# A nanobody against an Imm33 domain-containing immunity protein

The binder, a nanobody, covered a mixed surface on a bacterial Imm33 domain-containing immunity protein. Strands supplied aromatic and aliphatic side chains, with a helix and polar loops alongside and several glutamates among them. Nothing was measured in the lab: every structure and outcome was a computed prediction.

Target sequence: MGLGASIVSNNILRNKANIKWIFREDSVDELDNGWRFFSKIDTEEYLSHSENMSVCDWSTIVEIESAVLSIFNVPIGTELILIYEGEKKYFLDSNTGEKIF

Starting nanobody: EVQLVESGGGVVQPGRSLRLSCAASGFVFKYKTFHWVRQAPGKGLEWIGNIIVDGTADYNPSLKSLVTISRDDSTNTLYLQMNSLRAEDTAIYYCARSRPFSDYADYWGKGTLVTVSS

The predicted pose of the binder on its target:
């Protein structure tokens, strides 16, 4: 899909951990779709170094975690957590505490 | 609506300790980073420290031996413990929140005044 590029933790890309923290933010250039994906093992220190993150097309993120198809249209400013319960997954809005799916 | 309400300020003698509280509502407290910031009269903002979701705190090196930040996720309350207070600690003290992994606060409380005076 030609839906822009996202910032993603290398721990996700290297299959070290699942996506946990998801943010939709203002774009920094024309190609940036504003999505940021961080893993459950990422620390503040790890993510303070730009070399620990990569730019990935949306289609790559969907291949890693197809659940993100349901959230593409959430507005800028949205903060989500992807919750894994057995075989089921859902998104929690971290500001309101509400399930989103 | 998001609210951060600081309390515990007032007049205190030099050498004493003081604990400030920040009561939070309108959002999920346990998923946020919190900061303490102060502003002395006629001065700019001074970052005191932060505390992240796992409870790890980081501090302004100049204040590190004098302050402790803690959080209680069960009561949605952030704390600042200040020890050995000095006249230069007179300031308005603010709590602020940010999303994890961000340097920018997205909401600030209105502040509580601490006056250190004999």
């Amino acid at each position: 899909m030609g839906l822009g590029a996202s910032i993603v933790s290398n721990n996700i890309l290297r299959n070290k951990a699942n996506i946990k923290w998801i943010f939709r933010e203002d774009s920094v250039d024309e190609l940036d779709n504003g999505w940021r994906f961080f893993s459950k093992i990422d620390t503040e220190e790890y993510l303070s170094h730009s070399e620990n993150m990569s730019v990935c097309d949306w289609s790559t993120i969907v291949e890693i975690e197809s659940a993100v198809l349901s959230i593409f249209n959430v507005p800028i400013g949205t903060e989500l957590i992807l919750i894994y319960e057995g075989e089921k997954k859902y998104f929690l809005d971290s500001n309101t505490g509400e399930k989103i799916f | 609506e998001v609210q951060l309400v600081e309390s515990g300020g007032g007049v205190v003698q030099p050498g004493r300790s003081l604990r400030l509280s920040c009561a939070a509502s309108g959002f999920v407290f346990k998923y946020k980073t919190f900061h303490w910031v102060r502003q002395a009269p006629g001065k700019g903002l001074e970052w005191i420290g932060n505390i992240i979701v796992d409870g790890t705190a980081d501090y302004n090196p100049s204040l590190k031996s004098l302050v402790t930040i803690s959080r209680d996720d069960s009561t949605n309350t952030l704390y600042l413990q200040m020890n050995s207070l000095r006249a230069e600690d007179t300031a308005i003290y603010y709590c602020a929140r940010s999303r994890p992994f961000s340097d920018y606060a997205d909401y600030w409380g209105k502040g509580t005044l601490v006056t250190v005076s004999s």

Residues were numbered sequentially along each chain, without an antibody numbering scheme. Each trial edited the incumbent, the best design so far, and was compared with it.

## CDR3 and the target's aromatic patch

In trial 1, the binder with F101P was predicted to bind far less avidly than the incumbent, the starting design. Its Phe101, in CDR3, had nestled among target Trp21, Phe38, Thr43, Glu44 and Leu47, with a backbone hydrogen bond to Glu44. The variant could not be placed reliably. Proline lacks both an aromatic ring and a backbone NH, and probably could not fill the site.

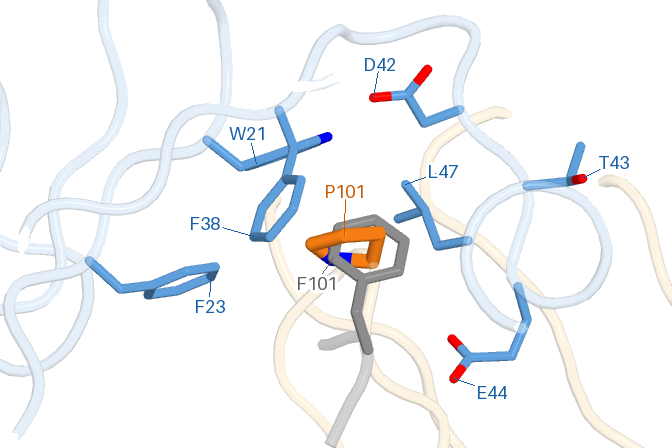
F101P near target Trp21, Phe38, Glu44 and Leu47, with the old side chain gray, the new one orange and target residues blue. Each close-up shows one of several predicted models, with close polar atoms joined by dashes; only those that persist from model to model count as bonds in the text.

In trial 2, R99Y/F101Y was expected to weaken the complex greatly. Binder Arg99 had lain against target Phe23 and formed a salt bridge with Glu25. One tyrosine removed that charge, while the other added a hydroxyl to the largely nonpolar site of binder Phe101. No dependable binding geometry emerged, and either edit could have been responsible.

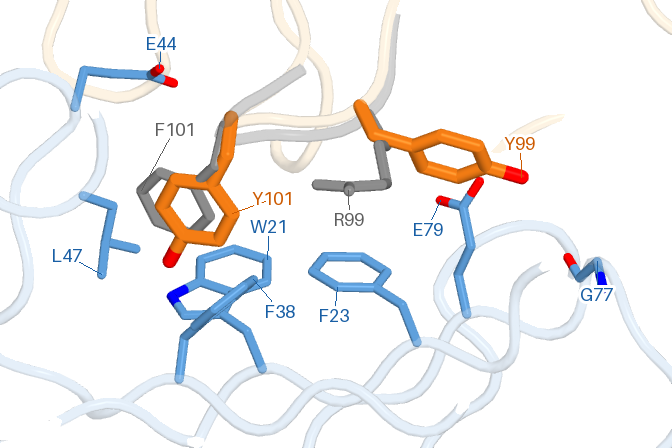
R99Y/F101Y laid onto the earlier design's pose, near target Trp21, Phe23, Phe38 and Glu79.

## The CDR1 aromatics

In trial 3, F27N was predicted to reduce affinity sharply relative to the incumbent. Binder Phe27 had only grazed target Asn95, yet the variant had no convincing fit. That slight contact did not explain the loss; the ring may have supported the shape of CDR1.

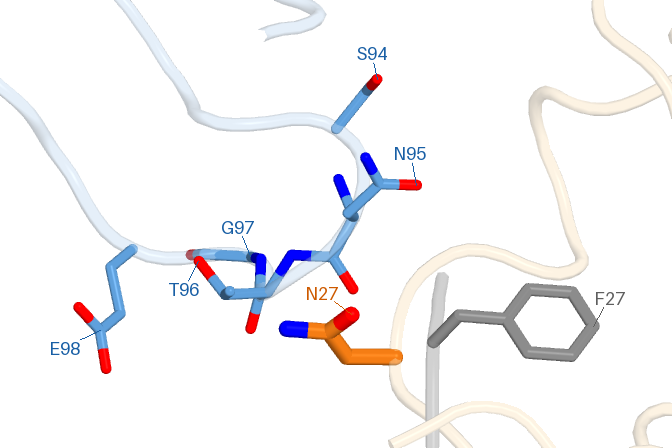
F27N laid onto the earlier design's pose, near target Ser94, Asn95 and Thr96.

In trial 4, Y31S left the modelled binder much less able to bind. Its Tyr31 had rested on target Ile81, Leu92 and Ser94, whereas the serine variant found no reliable position. Serine was probably too small and polar to cover those aliphatic side chains. The starting design remained the incumbent.

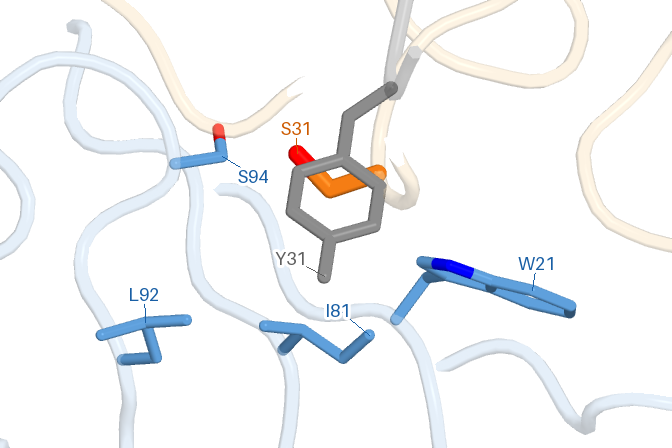
Y31S beside target Trp21, Ile81, Leu92 and Ser94.

## CDR2 and the edges of the interface

In trial 5, the binder with T33V/V53I was predicted to bind more avidly, and became the incumbent. Its CDR1 position 33 brushed target Glu44 both before and after. In CDR2, Val53 had made no lasting contact, while the longer Ile53 reached target Trp21. The added nonpolar contact was a plausible cause, although neither edit was tested alone.

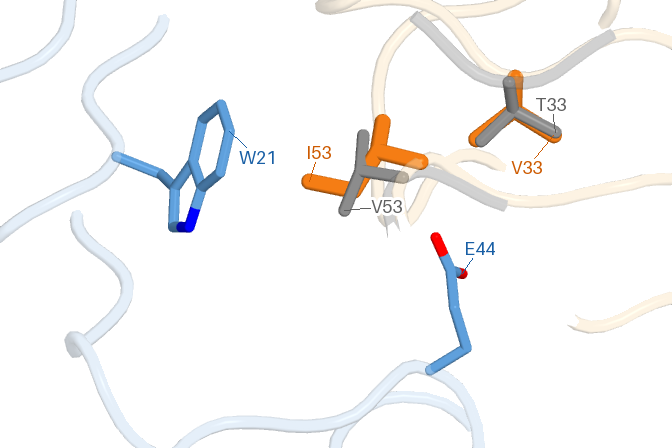
T33V/V53I with target Trp21 and Glu44.

In trial 6, A105L was expected to leave the complex about as stable as before, and was not kept. Neither alanine nor leucine at this CDR3 position touched the target consistently. Binder Arg99 gained a contact with target Glu79, without evident benefit.

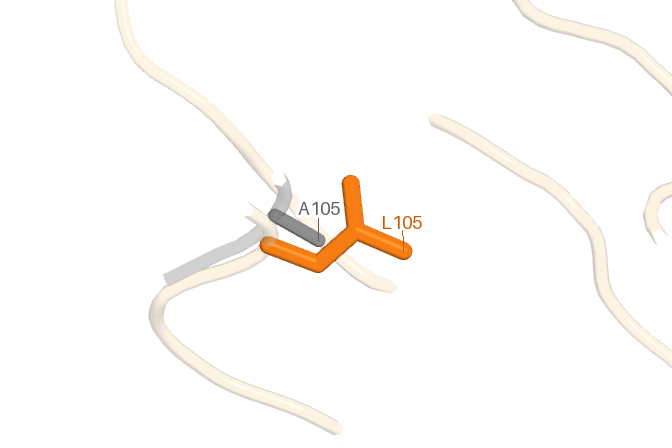
A105L, with no target residue close enough to be drawn.

In trial 7, V28R was predicted to lower affinity greatly. Binder Val28, in CDR1, had sat against target Ser94 and Thr96, its backbone hydrogen-bonded to that of Asn95. With arginine, the binder's placement became uncertain. A long, charged side chain may have been hard to accommodate where the backbones ran so close.

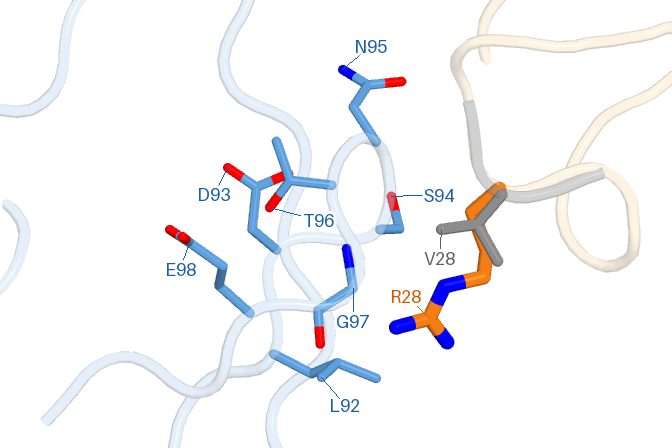
V28R laid onto the earlier design's pose, near target Ser94, Asn95 and Thr96.

In trial 8, N50R left the binder better able to bind, according to the prediction. Asn50 in CDR2 had made no steady contact, but Arg50 formed a salt bridge with target Glu44. Arginine's reach and positive charge probably suited this acidic helix residue. Elsewhere, binder Phe101 gained contact with target Phe23, and binder Val28 lost target Thr96. The incumbent now carried T33V/N50R/V53I.

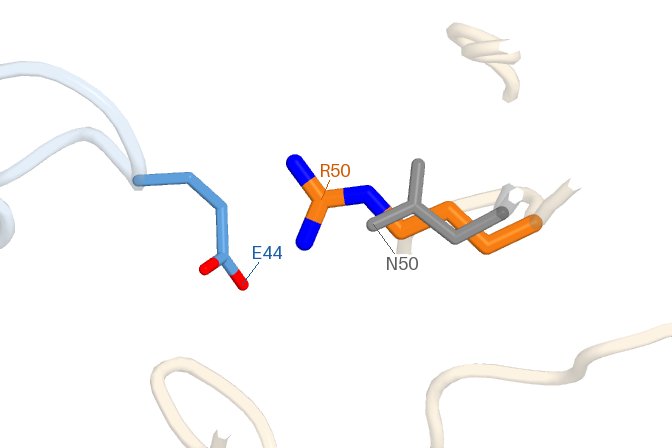
N50R with target Glu44.

## CDR3 and CDR1 across the target's strands and loops

In trial 9, the binder with F101L was predicted to bind less avidly than the incumbent. Leucine kept contact with target Trp21, Phe38, Thr43 and Leu47 but lost Phe23 and Glu44, and the backbone hydrogen bond to Glu44 passed to binder Ser102. Binder Ile52 and Pro100 also lost target Glu44 and Phe23, respectively. Leucine seemed an incomplete substitute for the broad, flat ring.

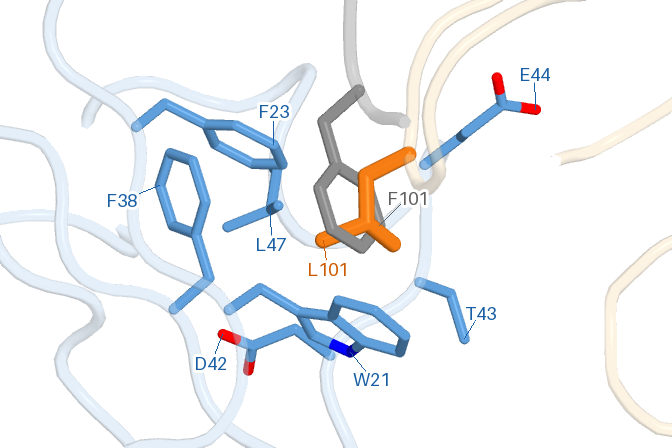
F101L among target Trp21, Phe23, Phe38, Thr43, Glu44 and Leu47.

In trial 10, F27S was expected to weaken the complex. Binder Phe27 by now lay against target Asn95; serine kept that contact and added a hydrogen bond between their backbones. Binder Arg97 gained a salt bridge to target Glu79 and a hydrogen bond to Asn95, while binder Phe101 lost target Phe23. As with F27N, losing the ring may have unsettled CDR1, a cost the new polar bonds apparently did not repay.

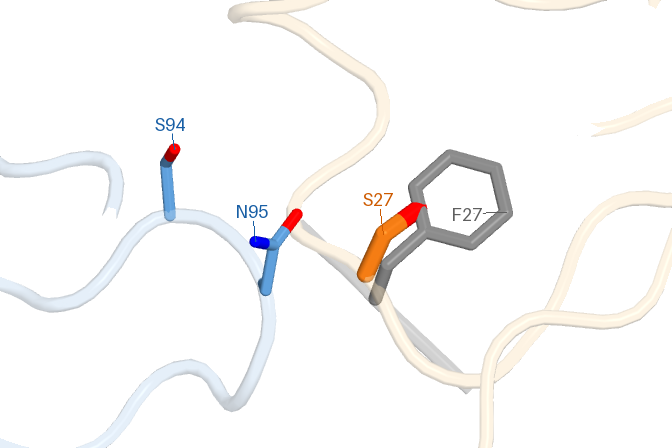
F27S beside target Ser94 and Asn95.

In trial 11, R97W was predicted to reduce affinity severely. Both side chains at this CDR3 position only skimmed target Asn95, and binder Asp106 no longer sat near the like charge of target Glu79. These contacts did not explain the result. Arginine may have supported the loop or offset nearby negative charge.

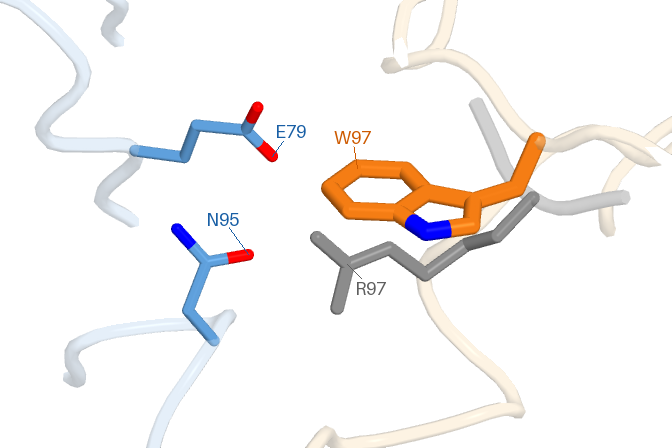
R97W near target Glu79 and Asn95.

In trial 12, K32Q left the modelled binder far less able to bind. Lys32 in CDR1 had formed a salt bridge with target Glu79, hydrogen-bonded to Ser94 and Asn95, and leaned on Ser94. The variant yielded no trustworthy arrangement. Glutamine can donate hydrogen bonds but is neutral, which suggested that the charge mattered.

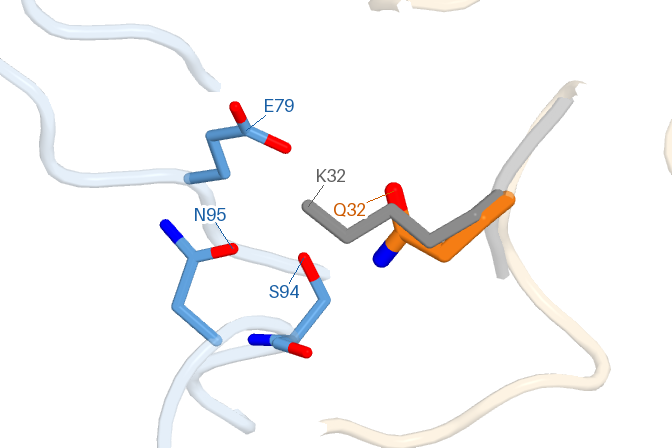
K32Q laid onto the earlier design's pose, near target Glu79, Ser94 and Asn95.

## CDR3 and its neighbours

In trial 13, the binder with I52K/F101T was predicted to bind much less avidly. In CDR2, Lys52 lost the contact that isoleucine had made with target Glu44, despite its complementary charge. Binder Thr101 still touched target Trp21, Phe23, Phe38 and Leu47, but lost Thr43 and Glu44, including the hydrogen bond. Binder Pro100 also lost target Phe23. Threonine probably underfilled the site, though the edits' effects could not be separated.

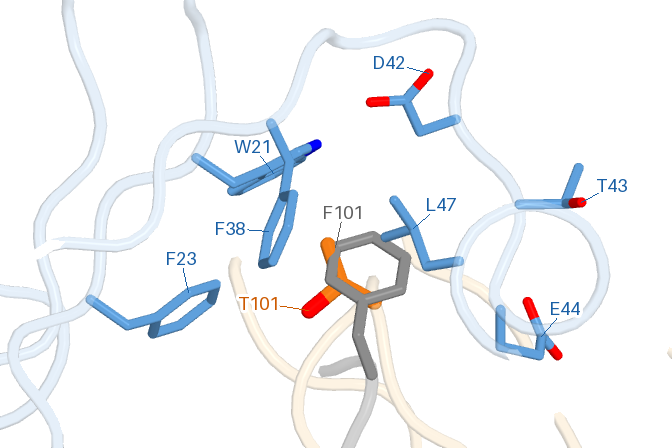
F101T among target Trp21, Phe23, Phe38, Thr43, Glu44 and Leu47.

In trial 14, A105L was expected to strengthen the complex, and it joined the incumbent. Binder position 105 again had no persistent target contact with either side chain, so contacts offered no explanation. The same edit had been about neutral before N50R was present, suggesting an indirect effect that depended on the rest of the binder.

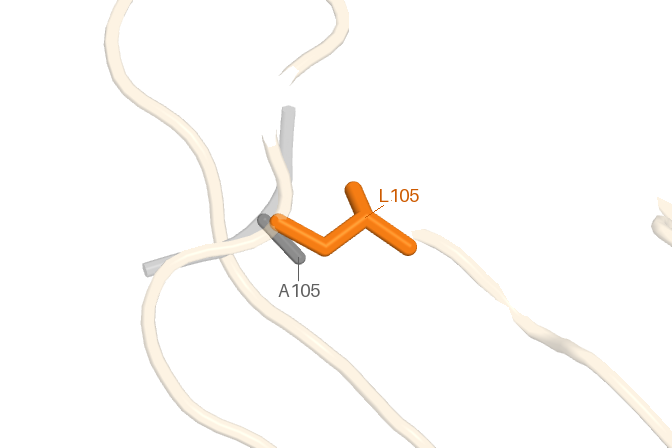
A105L, with no target residue near enough to appear.

In trial 15, V33D/F101L was predicted to cut affinity steeply. Binder Asp33 lost valine's faint contact with target Glu44, and binder Leu101 again lost target Phe23 and Glu44. Binder Ile52 and Pro100 lost the same contacts as in trial 9. Binder Asp103 gained a backbone hydrogen bond to Glu44 but brought its negative charge close. The drop exceeded that of F101L alone on an earlier incumbent, so the added acid may have compounded it.

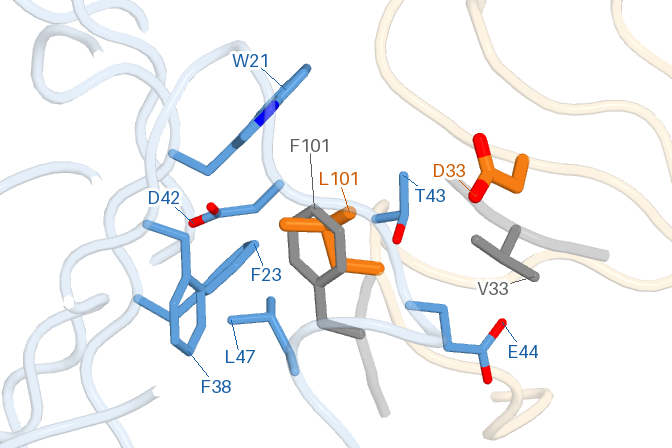
V33D/F101L near target Trp21, Phe23, Phe38 and Glu44.

## CDR1 beside target Glu79

In trial 16, K32Y was computed to leave the binder far less able to bind. Its Lys32 had linked target Glu79, Ser94 and Asn95, and the tyrosine variant could not be positioned with confidence. Like glutamine, tyrosine offered hydrogen bonding without positive charge, again pointing to the salt bridge.

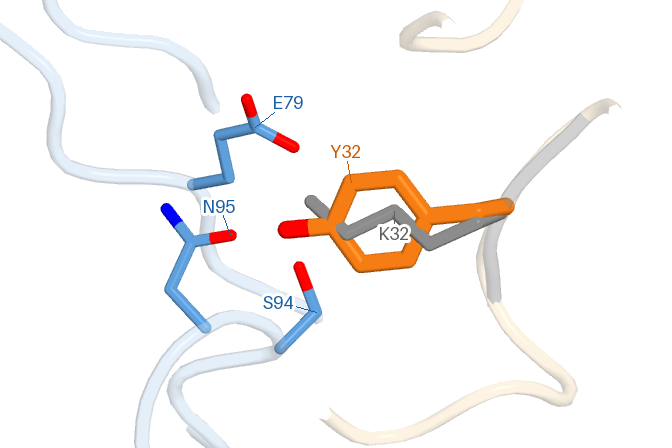
K32Y laid onto the earlier design's pose, near target Glu79, Ser94 and Asn95.

## The whole interface

The best design carried T33V/N50R/V53I/A105L. It was predicted to bind far better than the start, with moderate confidence in its modelled interface.

Final nanobody: EVQLVESGGGVVQPGRSLRLSCAASGFVFKYKVFHWVRQAPGKGLEWIGRIIIDGTADYNPSLKSLVTISRDDSTNTLYLQMNSLRAEDTAIYYCARSRPFSDYLDYWGKGTLVTVSS

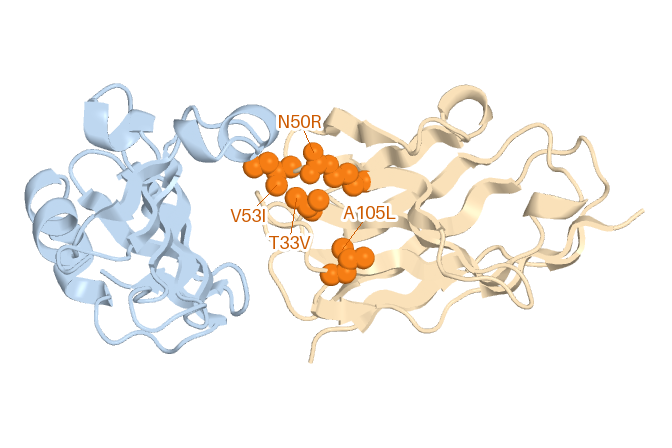
The final complex, with the target pale blue, the binder pale orange and side chains that differ from the start as orange spheres.

The predictions favored nonpolar cover for the target's aromatic and aliphatic side chains: binder Phe101 in the site around Trp21, Phe38 and Leu47, binder Tyr31 over Ile81 and Leu92, and binder Pro100 and Ile53 against Trp21, although Ile53 was introduced only together with Val33. Around these, they favored positive charges facing the target's glutamates, with binder Lys32 at Glu79, Arg50 at Glu44 and probably Arg99 at Glu25. They also favored a compact Val28, an aromatic Phe27, a basic Arg97 and, with Arg50 present, Leu105, even though the last three binder residues touched the target little or not at all. They disfavored replacing the binder's Phe101, neutralizing Lys32, trading the CDR1 rings at 27 and 31 for small polar side chains, putting arginine at 28, and possibly adding negative charge near target Glu44.